User: The target is a Bradyrhizobium protein of the 4'-phosphopantetheinyl transferase family: MTSPEAAPLSPPIAGAIHVWLAPLADVPINGAAAVLAPDEREQASRFVSASLTRRFICKRATLRQILASYARTRAADIAFGASAQGKPFLLGRDGAASPLEFNASDAGEHMLVAIAMQRPIGVDIETIRQIEQADDIIQQHFSVIERATYRRLRPEQRLLAFFTGWTRKEAYIKAIGLGLHLPLNSFSVAIDPAEPARLIEIDGSPTKAAEWTLLPIKVPNGHVGAVVARGLISNCQVGIWPSQ

The starting binder is a nanobody: EVQLQASGGGFVQPGGSLRLSCAASGYLYNYYAVGWFRQAPGKEREFVSAIILGPNPITYYADSVKGRFTISRDNSKNTVYLQMNSLRAEDTATYYCAPAKGPFGLEDEEEYEYWGQGTQVTVSS

Modelled complex:
Amino acid sequence: MTSPEAAPLSPPIAGAIHVWLAPLADVPINGAAAVLAPDEREQASRFVSASLTRRFICKRATLRQILASYARTRAADIAFGASAQGKPFLLGRDGAASPLEFNASDAGEHMLVAIAMQRPIGVDIETIRQIEQADDIIQQHFSVIERATYRRLRPEQRLLAFFTGWTRKEAYIKAIGLGLHLPLNSFSVAIDPAEPARLIEIDGSPTKAAEWTLLPIKVPNGHVGAVVARGLISNCQVGIWPSQ
Amino acid sequence: EVQLQASGGGFVQPGGSLRLSCAASGYLYNYYAVGWFRQAPGKEREFVSAIILGPNPITYYADSVKGRFTISRDNSKNTVYLQMNSLRAEDTATYYCAPAKGPFGLEDEEEYEYWGQGTQVTVSS
């Protein structure tokens, strides 16, 4: 981010995805603000606290810098569209949707950005913390399979299982881009952290689930991360932003 | 991008009622809840109420407002309401609404983003 002259990046090759872990804690705010679009700077001015303003600026600038490295343009020149359900996507120079697909998520002072070519992708990162409502959320929103797994886990395993499951479900939801129109209990992910990460079924169908790949992403202690993409992921390259 | 606008504040006598509105311009993509917080002068912002936006809405209330306030959603208008009854002097505050990234930790303001301007509620003594 503070290095606008970073080397250009090549897009993921067929079957590959790229995932960036970007720290947000030490982003220089003035440089970050300079790469935002005018409407983003106006939005930043509407937050009720300096902390929220800084967080928005750092997240948006980091995303712009990553995408600019792939698009071979200046970060300030990155343009976004939104799907009918509001999922952001990159616009090309002709104003049409770019074949470079992305998704981003942040928690604490960390951001994940996932990159793929011409395939839906979603990514999520969550901070593991005590949540009084976890049992209620599982019972009200998770699938029958996920609820059964949760009940079989030892109590000390349940908090990590909750965030593992939530993170994986969010990554899938973001990959398909339907937002609130997708019931959380209509699909199942593996929520036991000791089991391989996977999408178990969609609307009762393991065959539909097999059309997607779900992978865990290694993230700093106290967090969990996951990525979902359509089709097979033959190579998932994970890096720390900015790259060297 | 989502913009939430709180409105409906005003002056009311103790025991009276007000209805606040939180209207979204744009889609609430990847946001699971809307929460109301309030801040009286010289005090920290505190949680008031939240509602999960999905097909099975679940509502949450701070103990101080439970039984007096009701949060609801009009799906056709993409609007969340806070009905405030039996108002008291201690309810005087600026009320804010914001979307939450997930359906948990709803009492924690760090789960919410894009805090916009609030609406003033004043309950006369």

Where do they meet?

Model: The nanobody's CDR3 places F104 among target I131, I137, F162, F163 and W166, with charged contacts nearby. In CDR1, Y29 lies against target Q85 to P88, G177 and G179, while CDR2 reaches target Q140, H141 and L180. Numbering is sequential along each chain, with no antibody scheme. All structures here are computed, and every binding outcome is predicted from them rather than measured.

User: If the nanobody gets Y29Q and Y31V, does binding suffer?

Model: Yes, predicted binding suffers, and the mutant has no reliable pose. Y29 loses the ring that covers the target's glycine-containing surface and the hydroxyl that presumably bonds to target K174's backbone. Y31 only grazes target L180, so Y29Q looks the likelier cause, though the swaps are not separated.

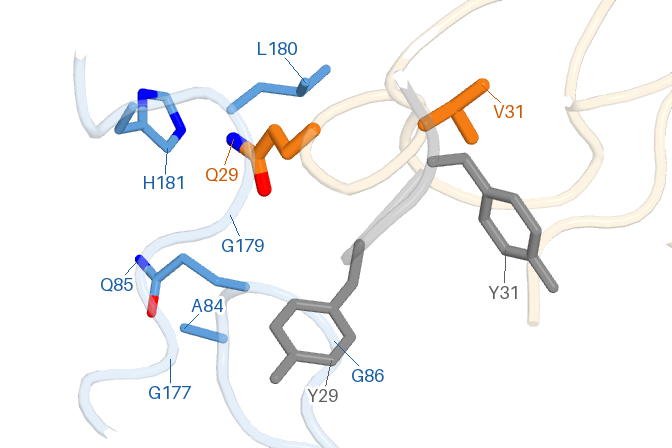
Y29Q and Y31V overlaid on the earlier pose near target G86, G179 and L180, with old side chains gray, new ones orange and target residues blue. Throughout, dashed lines are the polar contacts of just the one model drawn; only those that persist from model to model count as bonds in the text.

User: Do Y32W and I58R push affinity up or down?

Model: Up, in the prediction, making this mutant the current lead. W32 keeps tyrosine's contact with target W166 and hydrogen bond to E170, and its larger ring also reaches target L180 and L184. In CDR2, R58 gives up target H141 but adds a hydrogen bond to Q140. Either swap could supply the gain.

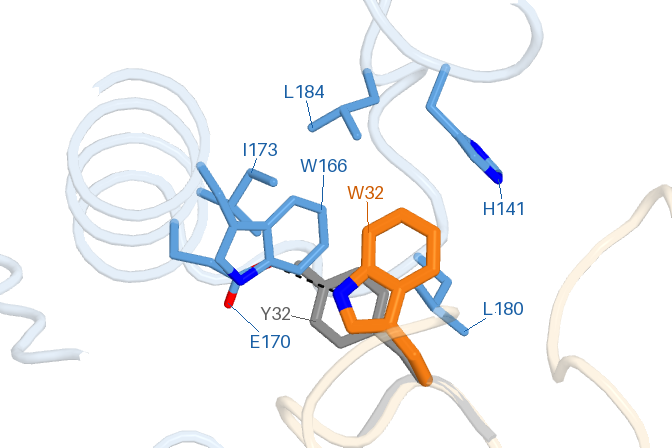
Y32W among target W166, E170, L180 and L184.

User: How do P103L and Y114T alter recognition of the target?

Model: Predicted recognition is essentially unchanged, so neither is kept. In CDR3, L103 retains target H141 and W166 and adds I137. T114 still touches target F47 but loses F56 and the hydrogen bond to K59. A gain may offset a loss, or both may matter little.

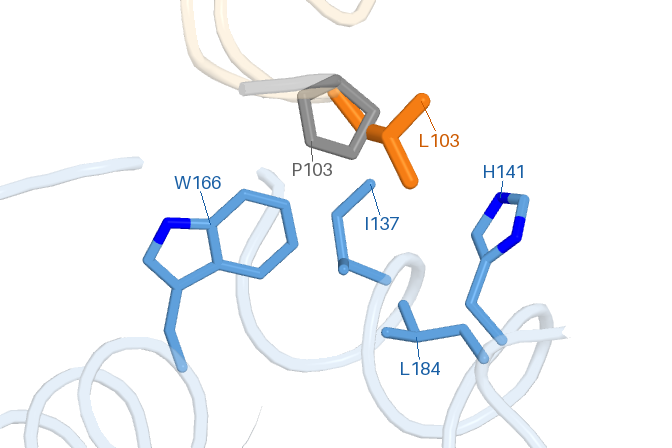
P103L beside target I137, H141 and W166.

User: Would W32D with E111Y hurt binding?

Model: Yes, predicted binding falls sharply, with no dependable pose. W32D removes the ring lying against target W166, L180 and L184 and would put a negative charge near target E170. E111Y removes CDR3's salt bridge to target R129. Both are plausible causes.

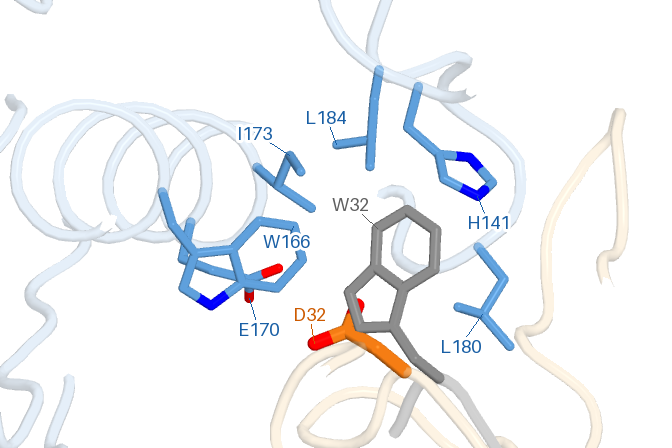
W32D with target W166, E170, L180 and L184.

User: Which way does F104S move affinity?

Model: Far down, as modelled, and no convincing pose emerges. F104 fills the hydrophobic pocket of target I131, I137, F162, F163 and W166, which a small, polar serine would leave largely empty. This single swap marks position 104 as a likely anchor.

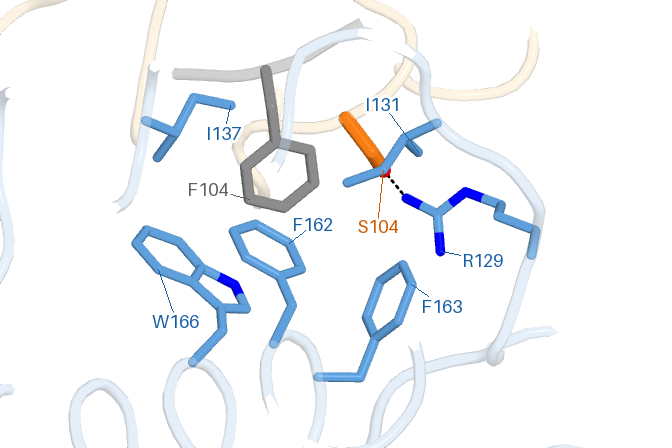
F104S amid target I131, I137, F162, F163 and W166.

User: What do Y29S and F104S together do to recognition?

Model: Predicted recognition worsens greatly, again without a settled pose. The mutant lacks both the ring against target G86, K87, P88 and G177 and the ring in the hydrophobic pocket. F104S is already severe alone, so this says little about Y29S.

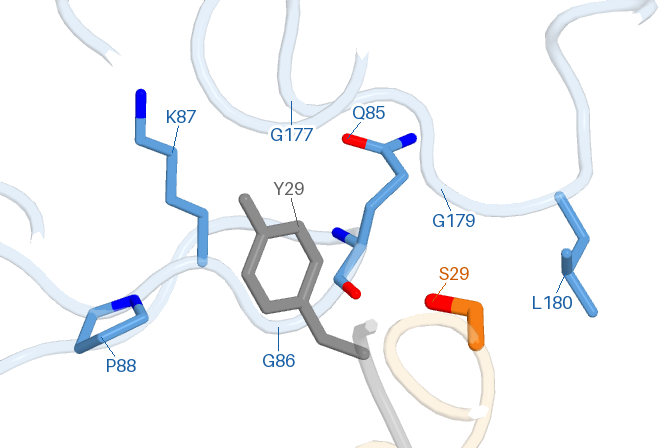
Y29S overlaid on the earlier pose near target G86, K87, P88 and G177.

User: Does binding suffer with Y29T and L53S?

Model: Yes, heavily, in the prediction. T29 makes a backbone-to-backbone hydrogen bond with target L180, but loses tyrosine's broad packing and its bond to target K174's backbone. In CDR2, S53 only brushes target L180, where leucine rests against it. The new bond seemingly cannot replace the surface lost across the pair.

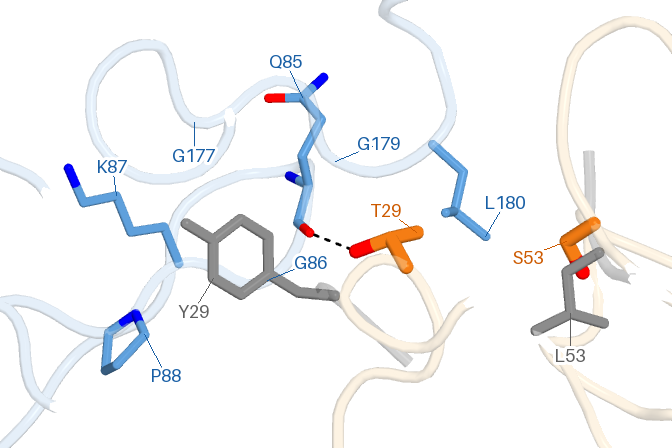
Y29T and L53S with target G86, P88, G177 and L180.

User: What's your view of P103E with G105T: affinity up or down?

Model: Well down, by prediction, and the pose becomes uncertain. Glutamate brings charge to where proline sits against target H141 and W166. Threonine adds a branched side chain where glycine skims target I131. Both flank the binder's F104, so either might unseat it.

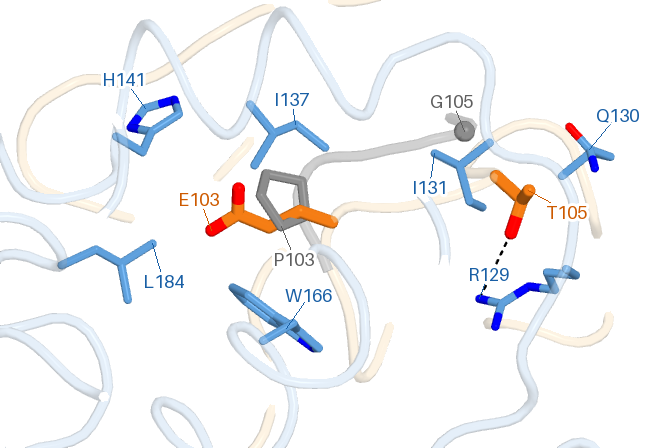
P103E and G105T near target I131, H141 and W166.

User: How does G105A affect recognition?

Model: Modelled recognition stays about level, and the swap is dropped. Where glycine just grazes target I131, A105 makes a backbone hydrogen bond to target Q133, while binder F104 loses contact with target F163. There appears to be room for a small side chain.

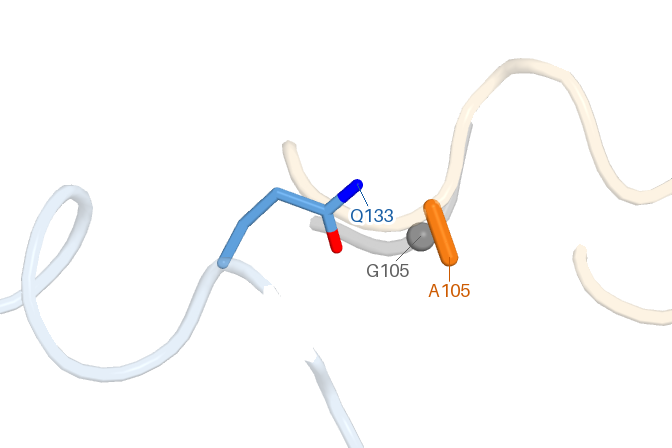
G105A beside target Q133.

User: If N30D and F104M are made, is binding harmed?

Model: No, it is predicted to hold steady, so the current lead stays. In CDR1, D30 turns simple contact with target K174 into a salt bridge. M104 keeps target I131, F162 and W166 but loses I137 and F163. Flexible, hydrophobic methionine seems a workable pocket filler, though D30 may be masking a cost.

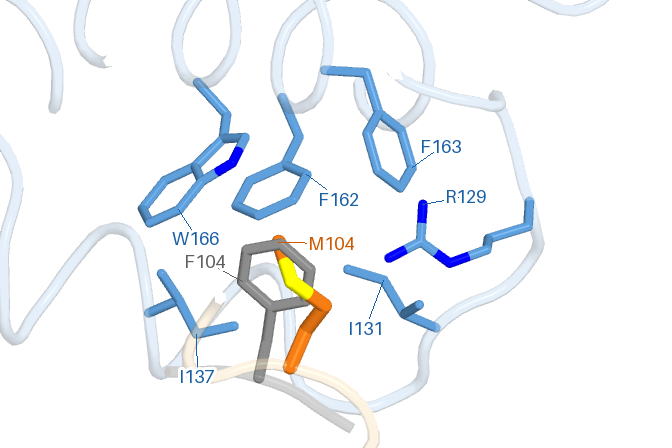
F104M among target I131, F162 and W166.

User: Do G102R and G105S raise or lower affinity?

Model: They raise predicted affinity, and this mutant becomes the current lead. G102 hardly touches target W166, whereas R102 forms a salt bridge with target E126 and a hydrogen bond to D106's backbone, despite nearby positive R129. S105, like glycine, makes only glancing contact. Arginine reaching an acidic spot is the likelier explanation, but it is not tested alone.

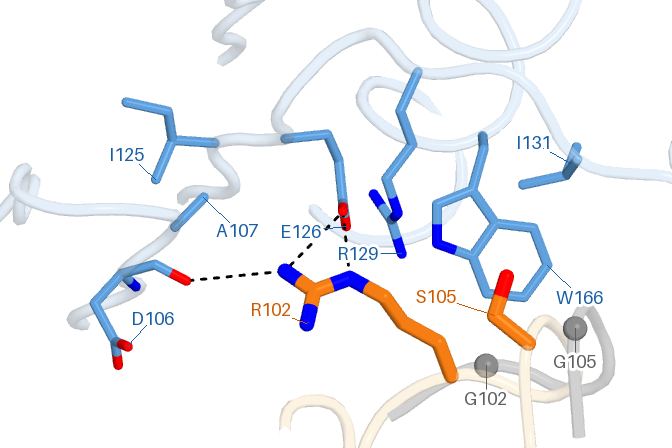
G102R and G105S with target D106, E126, R129 and I131.

User: How does G54Y change the way the binder recognises the target?

Model: Predicted recognition improves, and Y54 joins the current lead. Glycine scarcely reaches target L180, while the tyrosine ring lies against it, plausibly covering exposed hydrophobic surface. Binder N30 also gains a hydrogen bond to target E170, and binder P55 meets target H141.

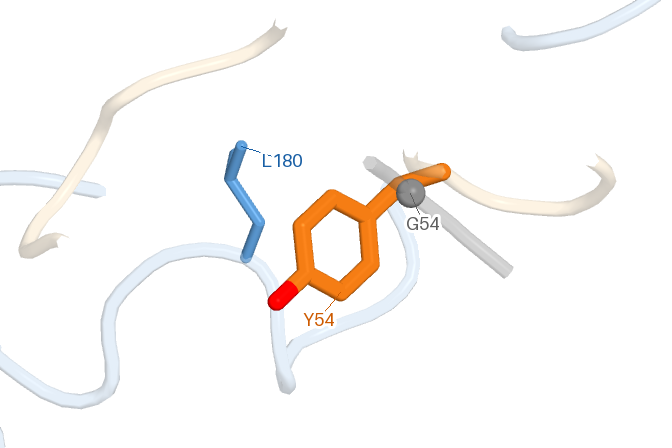
G54Y beside target L180.

User: Would Y27E and K101R cost any binding?

Model: No, computed binding is about the same, and neither carries forward. In CDR1, both tyrosine and glutamate at 27 only skim target A84 and Q85. In CDR3, neither lysine nor arginine at 101 holds a lasting contact in this comparison, so there is apparently little to lose.

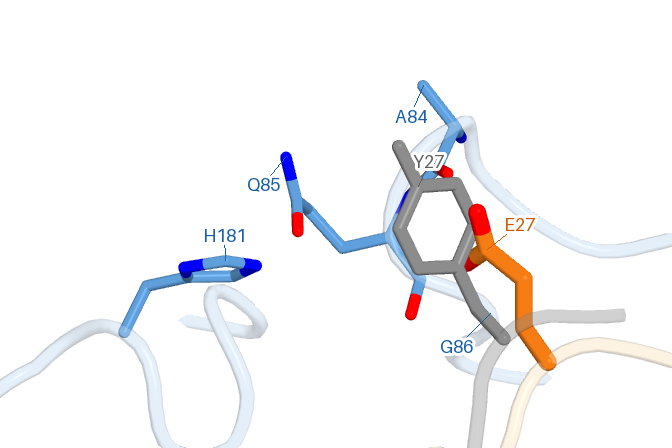
Y27E near target A84, Q85, G86 and H181.

User: Does Y114K send affinity up or down?

Model: Up, according to the prediction, giving a new current lead. Y114 rests on target Q43, which K114 barely reaches. Elsewhere, binder Y27 gains packing on target H181, and binder E113 no longer sits near the like charge of target D106. The lysine's own contacts do not explain the gain; a shift in the pose might.

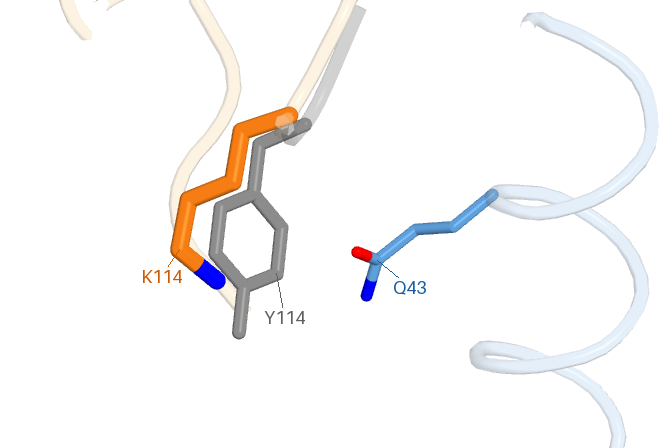
Y114K near target Q43.

User: What happens to recognition with Y27E and Y54G?

Model: It is predicted to stay much the same, so the current lead stands. E27 keeps target Q85 but loses the packing and hydrogen bond with H181. G54 gives up packing on target L180, and the added contacts of binder N30 and P55 vanish. The contacts don't explain this tolerance, which tempers the case for Y54.

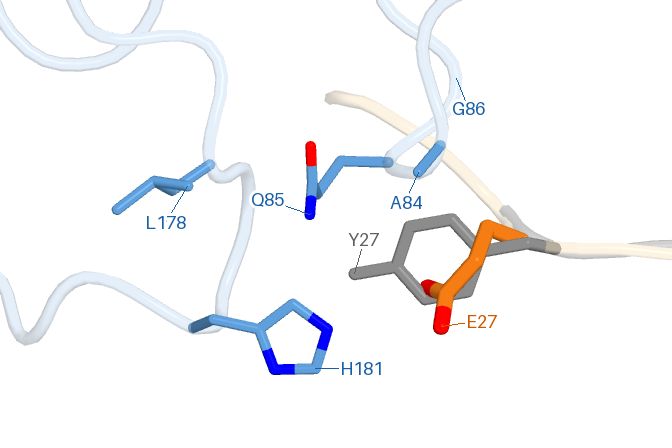
Y27E with target Q85 and H181.

User: If F104L and S105D are made, does binding suffer?

Model: Yes, predicted binding drops steeply. L104 retains target I131, I137, F162 and F163 but loses R129, Q133 and W166. D105 forms a salt bridge to target R129, which serine only brushes. Phenylalanine and the tolerated methionine both reach target W166, so that contact may matter, although aspartate beside the pocket could also be responsible.

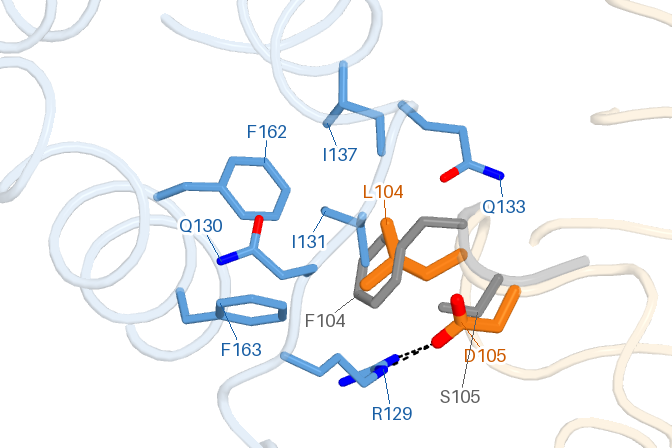
F104L and S105D with target R129, I131, I137, F162 and F163.

User: I'd welcome your opinion on whether Y27E and E113D push affinity up or down.

Model: Neither direction, the prediction suggests, so they are not kept. E27 loses its hold on target Q85 and H181. The shorter D113 in CDR3 still touches target F47 but loses the salt bridge to K59, and binder K101 loses one to target D106. These contacts appear dispensable.

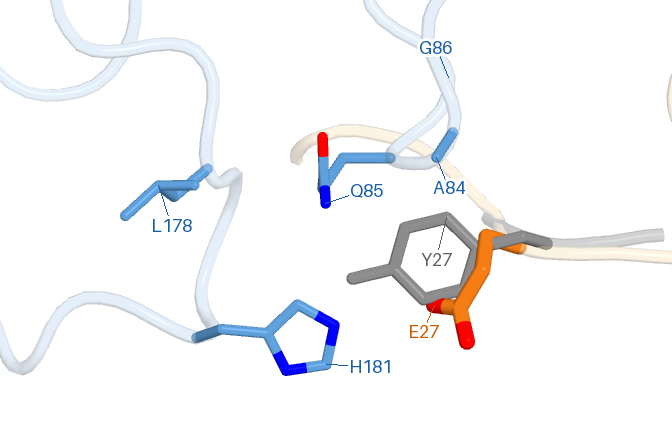
Y27E near target A84, Q85 and H181.

User: Which design comes out best overall?

Model: The one carrying Y32W, G54Y, I58R, G102R, G105S and Y114K. Its predicted binding is far better than the start's, and its interface is modelled with confidence.

Its sequence is: EVQLQASGGGFVQPGGSLRLSCAASGYLYNYWAVGWFRQAPGKEREFVSAIILYPNPRTYYADSVKGRFTISRDNSKNTVYLQMNSLRAEDTATYYCAPAKRPFSLEDEEEYEKWGQGTQVTVSS

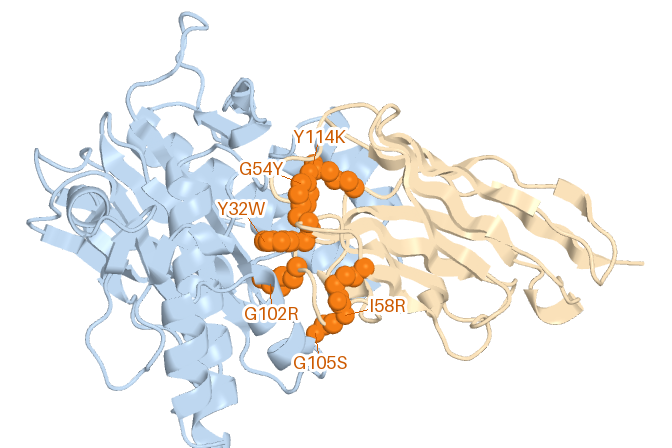
The whole final complex, with the target pale blue, the binder pale orange and side chains that differ from the start as orange spheres.

User: So what does this target want from a binder?

Model: The predictions favor a large hydrophobic side chain at binder 104, filling the pocket from target I131 to W166. Phenylalanine is best supported, and methionine is tolerated alongside N30D. They also favor tryptophan at 32, against target W166, L180 and L184 and bonded to E170, and tyrosine at 29, across target Q85 to P88. Evidence for those two comes only from paired swaps.

Around this core, the favored design has R102 paired with target E126, R58 now paired with target D136, a nonpolar residue at 103 and a small, uncharged one at 105. Y54 and K114 each improve predicted binding alone, though Y54 looks expendable alongside Y27E. Positions 27, 101 and 113 seem forgiving.

The clearest thing to avoid is serine at 104. The predictions also disfavor mutants that lose the ring at 29 or put an acid at 32, 103 or 105, though partner swaps may share the blame. A new salt bridge or hydrogen bond does not appear to make up reliably for lost aromatic packing.